Binder design against a HicA family toxin

This site on a type II toxin-antitoxin system HicA family toxin poses a mixed chemical problem. Isoleucines lie among acidic and basic side chains on a surface of strand, loop and helix, so a binder must cover nonpolar groups while accommodating their charged neighbours. The starting point is an 84-residue minibinder.

Target sequence: MRLTPISQPELIKALHRLGWEGPIYRSDHPFMIKEGRPPLKIANPHGEDISIDLLIRILRQAGISRKDWLQARLGK

Starting binder: SGPVAYLVLEVPKELRLSREEVTRLVRAVIRERFPGYRFVGLYRTPSGDRPDVPKYIAELVRVGAPPVETEFEIDGVRVRFIGQ

Here is the predicted structure of the unmutated complex.
Amino acid sequence: MRLTPISQPELIKALHRLGWEGPIYRSDHPFMIKEGRPPLKIANPHGEDISIDLLIRILRQAGISRKDWLQARLGK
Amino acid sequence: SGPVAYLVLEVPKELRLSREEVTRLVRAVIRERFPGYRFVGLYRTPSGDRPDVPKYIAELVRVGAPPVETEFEIDGVRVRFIGQ
Repeated sequence: MRLTPISQPELIKALHRLGWEGPIYRSDHPFMIKEGRPPLKIANPHGEDISIDLLIRILRQAGISRKDWLQARLGK
Repeated sequence: SGPVAYLVLEVPKELRLSREEVTRLVRAVIRERFPGYRFVGLYRTPSGDRPDVPKYIAELVRVGAPPVETEFEIDGVRVRFIGQ
């Protein structure tokens, strides 16, 4: 299964399913929080999808496996 | 490390609390339950699949002792602490 680009709203929904809270709009770049993890900055694409390259960086920073990400994106 | 912490507040819509009323509740909660923390700001945040339960996140900075209780309910508002 391959990663695909995602809109920021759909990214946020998937991160909520993975236990992240937010976003917090404290600066130009919103961030999300989770117990036991550093804050995760997310992209502000002005309506454009988040690229695969950026998504890979986000998932790595969040400590989210490819398998868990794909399940969260499908609504699980 | 920076001693930033957060309170996640779930505020059921039926309570009809304004942002100002939520802010007052947060200040009372900090005074009573988190005296080792200073309030920085309050942010409305998406509630995911529960639009009937708006969420807020209060940003705190640690200035003293850690909390004793990290999850509780007060006046119908569920409060959860994230941080150290």

All structures and effects here are computed, and none has been confirmed by experiment. Each step modifies the incumbent, the best design so far. Residues belong to the binder unless marked as the target's.

Step 1 replaces Arg44 with Gly, Arg80 with Thr and Ile82 with Trp. Arg44 has no lasting contact, while on strand 5 Arg80 pairs with target Glu21 and Ile82 rests against target Ile33. Engineered into the incumbent, these replacements greatly loosen predicted binding. No reliable pose emerges. Lost charge pairing and added bulk are both plausible causes.

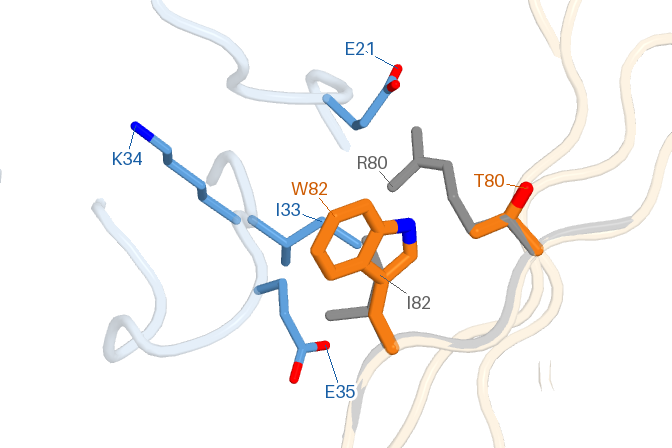
Ile82 to Trp and Arg80 to Thr, overlaid on the incumbent's pose, with old side chains gray, new ones orange and target Glu21, Ile33, Lys34 and Glu35 blue. Each close-up shows one of several predicted models, with close polar atoms joined by dashes; some don't hold up in repeat predictions, and the text doesn't count them.

Step 2 changes Tyr6 to His, Glu59 to Lys and Ile82 to Arg. Tyr6, on strand 1, covers target Ile24, Phe31 and Ile33, sharing the last with Ile82, and Glu59 pairs with target Arg26. What follows for predicted binding is severe impairment. The binder's placement becomes uncertain, perhaps because polar groups meet a hydrophobic patch and lysine faces a like charge.

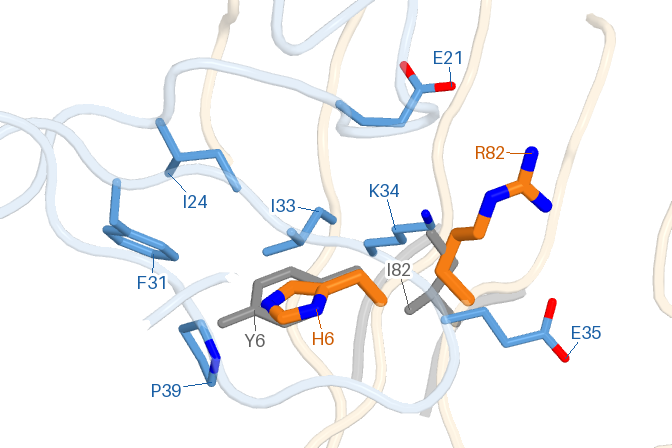
Tyr6 to His and Ile82 to Arg near target Ile24, Phe31 and Ile33.

Step 3 makes Ile82 to His alone, altering the contact with target Ile33. When introduced into this binder, it sharply impairs modelled binding. Histidine only grazes target Glu21, Ile33, Lys34 and Glu35, suggesting that a flat, polar ring cannot reproduce the fit of a branched hydrocarbon.

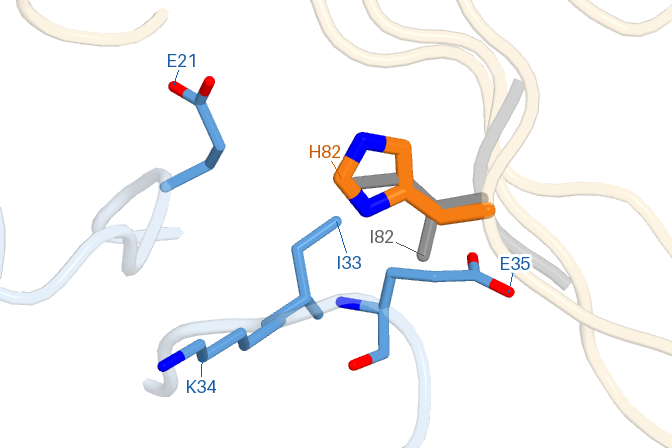
Ile82 to His near target Glu21, Ile33, Lys34 and Glu35.

Step 4 combines Tyr43 to Lys, Arg44 to Trp, Thr45 to Leu and Pro46 to Asn. Tyr43 lies against target Ile24 and Arg26, Thr45 hydrogen-bonds to the backbone of target Gly22 and Pro23, and Pro46 touches that proline. In the incumbent, the set loosens predicted binding drastically. No dependable pose remains. Leucine lacks threonine's hydroxyl, though its share of the loss is unknown.

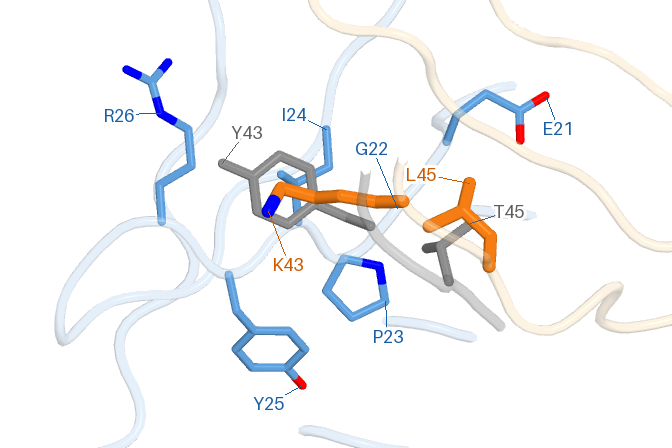
Thr45 to Leu and Tyr43 to Lys along target Glu21 through Arg26.

Step 5 changes Tyr6 to Phe, Pro46 to Leu, Lys55 to Arg and Ile57 to Val. On strand 3, Lys55 pairs with target Glu21, and Ile57 contacts target Glu21, Ile24 and Ile33. The predicted consequence is weaker binding. Arg55 keeps the salt bridge and Leu46 still meets target Pro23, but Phe6 trades target Ile24 for Pro39, Val57 reaches only target Ile24, and Thr45 loses its hydrogen bonds. Together, even mild replacements appear to unsettle the fit.

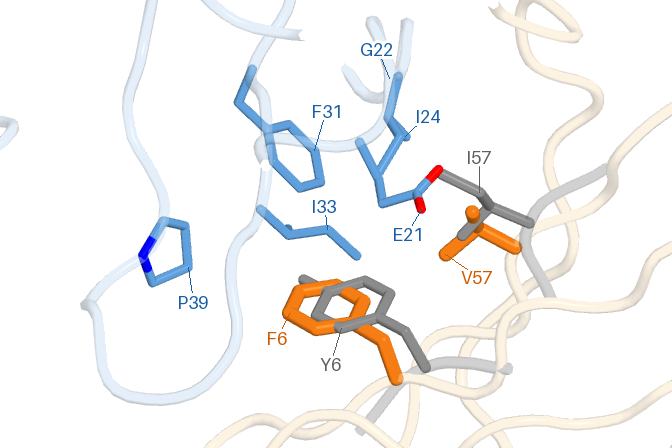
Tyr6 to Phe and Ile57 to Val near target Ile24, Phe31, Ile33 and Pro39.

Step 6 introduces Tyr6 to Ala, Arg44 to Tyr and Ile82 to Lys, replacing two residues that touch target Ile33. The combination badly impairs computed binding. The binder cannot be placed reliably, probably because it loses so much nonpolar contact surface.

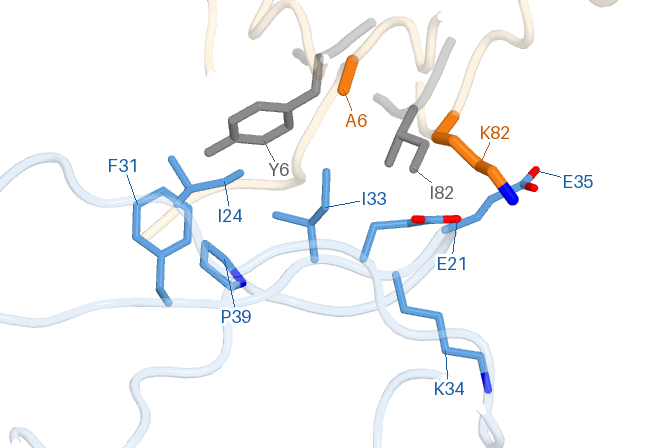
Ile82 to Lys and Tyr6 to Ala near target Ile24, Phe31 and Ile33.

Step 7 makes Gly83 to Thr, at a loop position that only brushes target Glu35. Engineered into the incumbent, it tightens predicted binding and is kept. Thr83 hydrogen-bonds to target Glu35 through both side chain and backbone, and makes a backbone-to-backbone bond with target Gly36. Asp49 gains a salt bridge to target Arg17, and Gln84 meets target Arg37 and Pro39. These gains seem to outweigh losing the Thr45 hydrogen bonds and Ile82's contact with target Ile33.

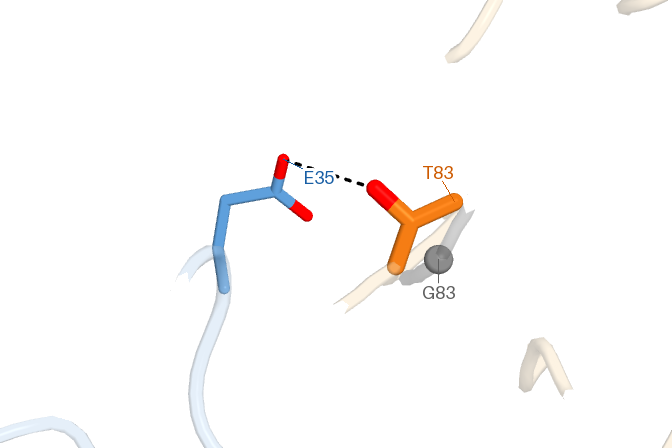
Gly83 to Thr beside target Glu35.

Step 8 changes Tyr6 to Val, Asp49 to Tyr, Lys55 to Ala and Ile57 to Leu. Asp49 and Lys55 pair with target Arg17 and Glu21, while the others face the hydrophobic patch. What follows is a large loss of predicted binding. No trustworthy pose is found, plausibly because salt bridges disappear just as the packing is reshaped.

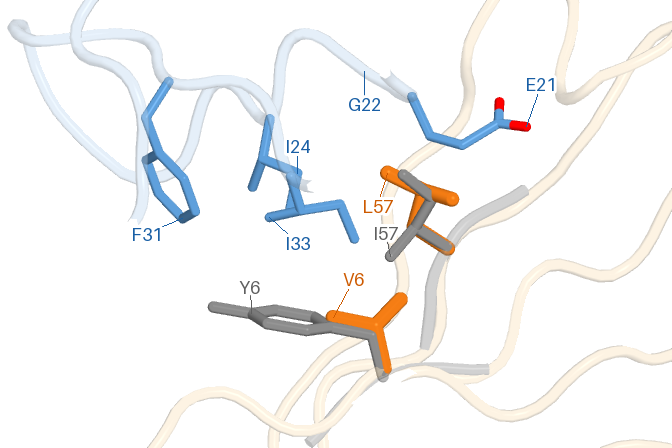
Ile57 to Leu and Tyr6 to Val, overlaid on the incumbent's pose, near target Ile24, Phe31 and Ile33.

Step 9 makes Tyr43 to Leu on strand 2, where the ring touches target Ile24 and Arg26. Introduced alone, it impairs modelled binding. Leucine retains only the isoleucine contact. Ile57 also loses target Ile33, although Ile82 picks up that residue and target Lys34. Leucine may fall short because it offers neither the ring's reach nor a polar bond in exchange.

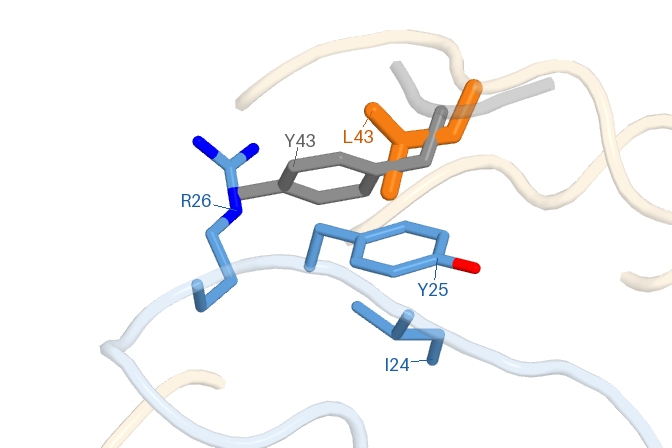
Tyr43 to Leu near target Ile24, Tyr25 and Arg26.

Step 10 combines Pro46 to Asp, Thr70 to Arg and Phe81 to Leu. Pro46 touches target Pro23, loop residue Thr70 has no regular partner, and Phe81 skims target Glu35. Built into the incumbent, the replacements tighten predicted binding, and all are carried forward. Asp46 lies against target His16, Arg70 forms a salt bridge with target Glu35, and Thr45 regains its hydrogen bonds, while Leu81 stays marginal. The new charge pair and the restored loop contacts may both contribute.

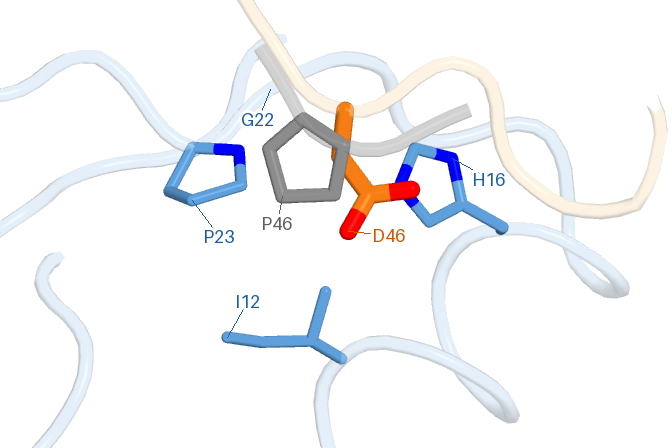
Pro46 to Asp near target Ile12, His16, Gly22 and Pro23.

Step 11 changes Ser1 to Asp, Pro54 to Ala and Gln84 to Asn. Only Gln84 has steady contacts, with target Arg37 and Pro39. What follows for predicted binding is essentially no net effect, and the incumbent stays. The shorter Asn84 keeps only target Arg37, suggesting that the proline contact matters little.

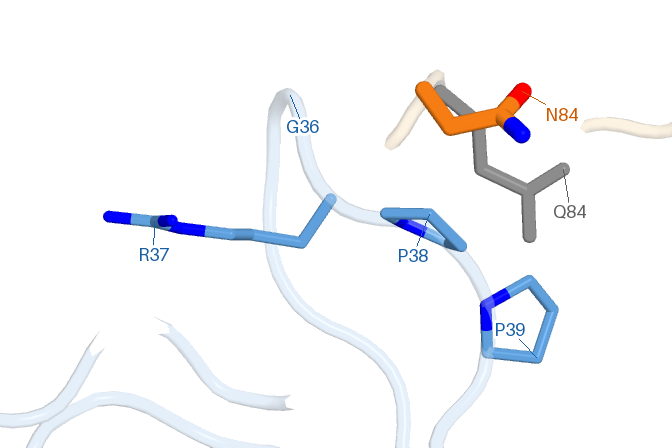
Gln84 to Asn beside target Gly36 through Pro39.

Step 12 makes Glu69 to Pro, at a loop position with no persistent target contact. When introduced into this binder, it greatly impairs computed binding. Proline has no partner either, so contacts do not explain the result. Its rigid backbone might distort the loop carrying Arg70.

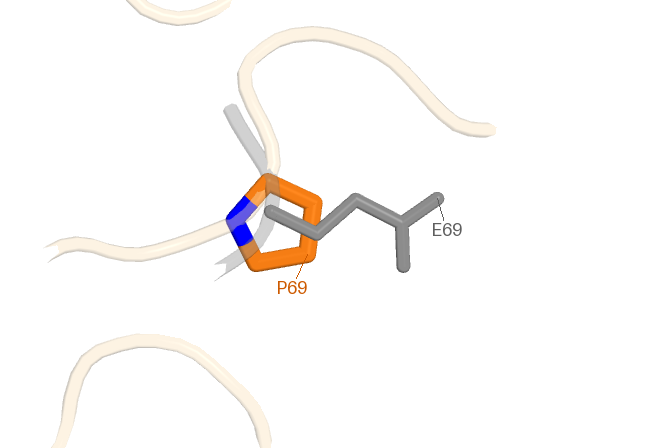
Glu69 to Pro, with no target residue close enough to draw.

Step 13 combines Gly41 to Lys, Tyr43 to Glu, Tyr56 to Trp and Gln84 to Asn. Gly41 and Tyr56 lack steady contacts, Tyr43 touches target Ile24 and Arg26, and Gln84 touches target Arg37 and Pro39. Engineered into the incumbent, the set tightens predicted binding and is retained.

Lys41 and Glu43 both hydrogen-bond to the backbone of target Tyr25, and Glu43 still touches target Ile24. Asp46 adds contact with target Ile12 and a backbone bond to target Gly22. Trp56 remains unengaged, and Asn84 keeps target Arg37. Better bonding to the target's backbone likely compensates for Tyr6 losing target Phe31 and Glu59 losing its salt bridge, though no single replacement can take the credit.

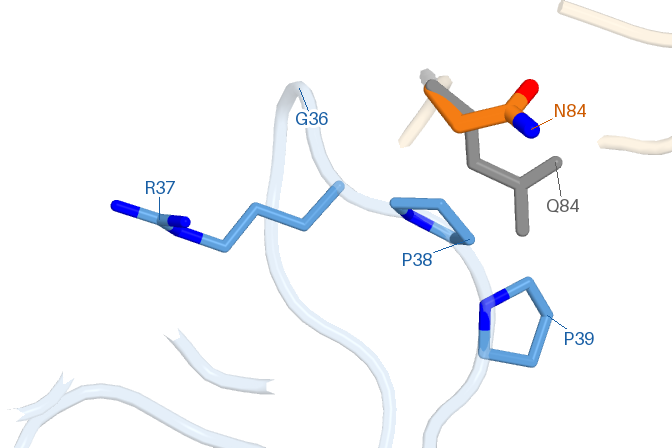
Gln84 to Asn near target Arg37, Pro38 and Pro39.

Step 14 changes Tyr6 to Phe, Lys41 to Ile and Ile82 to Arg. Tyr6 covers target Ile24 and Ile33, Lys41 bonds to target Tyr25, and Ile82 now touches target Glu21, Ile33 and Lys34. The predicted result is much weaker binding. Phe6 adds target Phe31, Ile41 meets target Arg26, and Arg82 and Glu59 pair with target Glu21 and Arg26, respectively. However, the backbone bonds from positions 41 and 46 vanish. Extra salt bridges apparently cannot make up for those bonds and the isoleucine at 82.

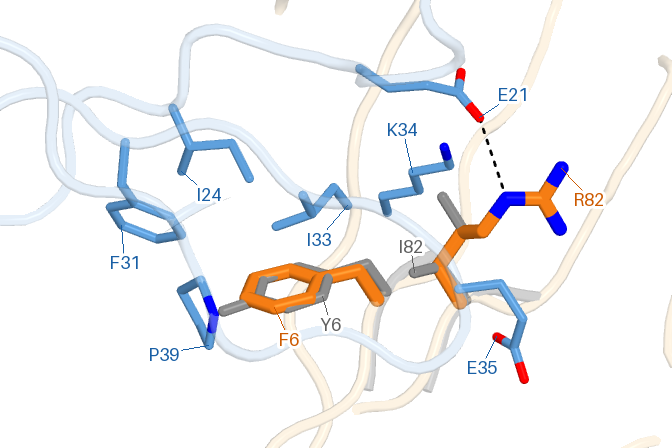
Ile82 to Arg and Tyr6 to Phe near target Glu21, Ile24, Phe31 and Ile33.

Step 15 introduces Val4 to Ser, Asp46 to Glu, Lys55 to Tyr and Arg80 to Asn. Val4 has no steady partner, Asp46 engages target Ile12, His16 and Gly22, and both basic residues pair with target Glu21. Together, the replacements severely impair modelled binding. The pose is unresolved, and removing both countercharges to that glutamate is a likely contributor.

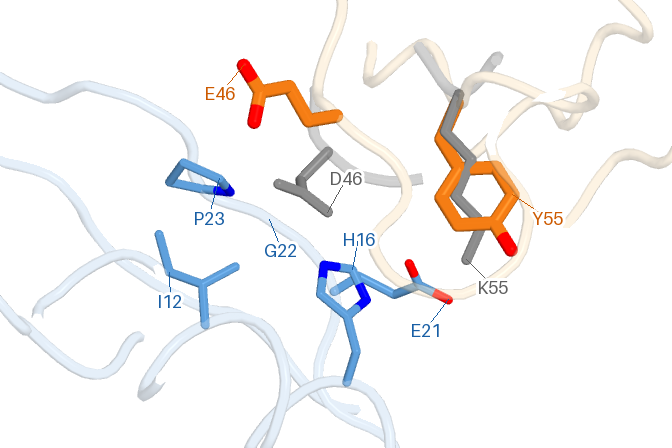
Asp46 to Glu and Lys55 to Tyr, overlaid on the incumbent's pose, near target Ile12, His16 and Glu21.

Step 16 combines Val4 to Gln, Gly48 to Asn, Lys55 to Asn and Arg70 to His. Gly48 grazes target His16, while Lys55 and Arg70 pair with target Glu21 and Glu35. Placed in the incumbent, the set greatly loosens predicted binding. Asn55 offers only a hydrogen bond, His70 disengages, Thr45 loses its bonds and Asp46 leaves target Ile12. Positions 4 and 48 gain nothing. The lost positive charges probably matter.

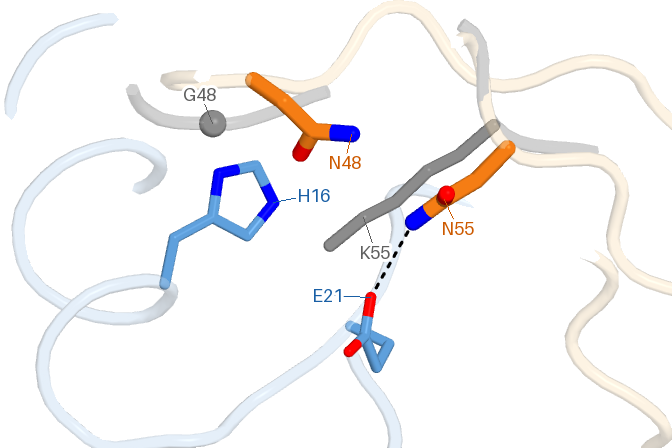
Lys55 to Asn and Gly48 to Asn near target His16 and Glu21.

Step 17 changes Gly2 to Pro, Val26 to Ala and Glu43 to Tyr. Only Glu43 has steady contacts, with target Ile24 and Tyr25. What follows for predicted binding is impairment. Tyr43 and Glu59 recover target Arg26, and Tyr6 recovers target Phe31, but positions 41, 43 and 46 lose their bonds to the target's backbone. Those bonds seem worth more here, although the other replacements could contribute.

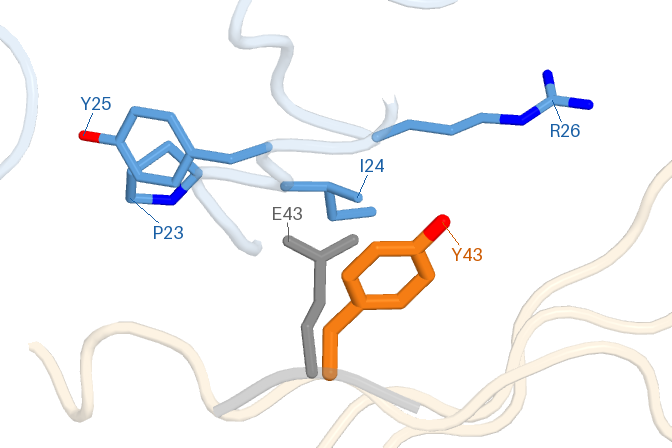
Glu43 to Tyr along target Pro23 through Arg26.

The best design is the product of step 13, which also carries the replacements from steps 7 and 10. It has a confidently modelled interface and is predicted to bind far better than the starting binder.

Final binder: SGPVAYLVLEVPKELRLSREEVTRLVRAVIRERFPGYRFVKLERTDSGDRPDVPKWIAELVRVGAPPVEREFEIDGVRVRLITN

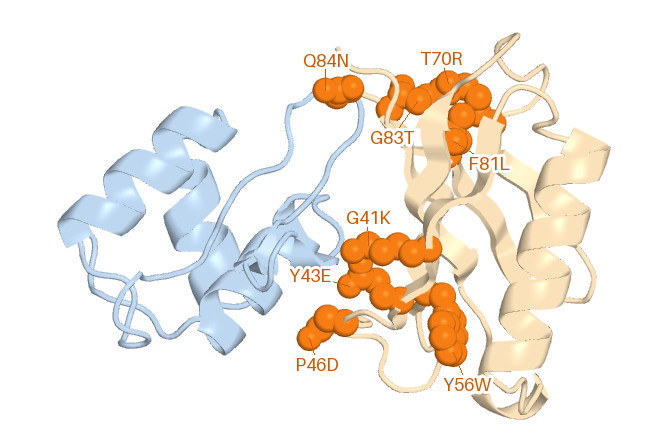
The final complex, with the target pale blue, the binder pale orange and side chains that differ from the start as orange spheres.

The predictions favor a hydrophobic centre in which Tyr6, Ile57 and Ile82 cover target Ile24 and Ile33. Around it they favor hydrogen bonds to the target's backbone: Lys41 and Glu43 to target Tyr25, Thr45 and Asp46 to the target's Gly22 and Pro23 loop, and Thr83 to target Gly36. Complementary charges complete the interface, with Lys55 and Arg80 at target Glu21, Arg70 at target Glu35 and Asp49 at target Arg17. Single replacements support Ile82 and Thr83 directly, whereas most other preferences are inferred from combinations.

The predictions argue against polar or bulky residues at 82, smaller side chains in the centre, neutral residues at 55, 70 and 80, and proline at 69. They also discourage gaining a salt bridge at the expense of hydrogen bonds to the target's backbone.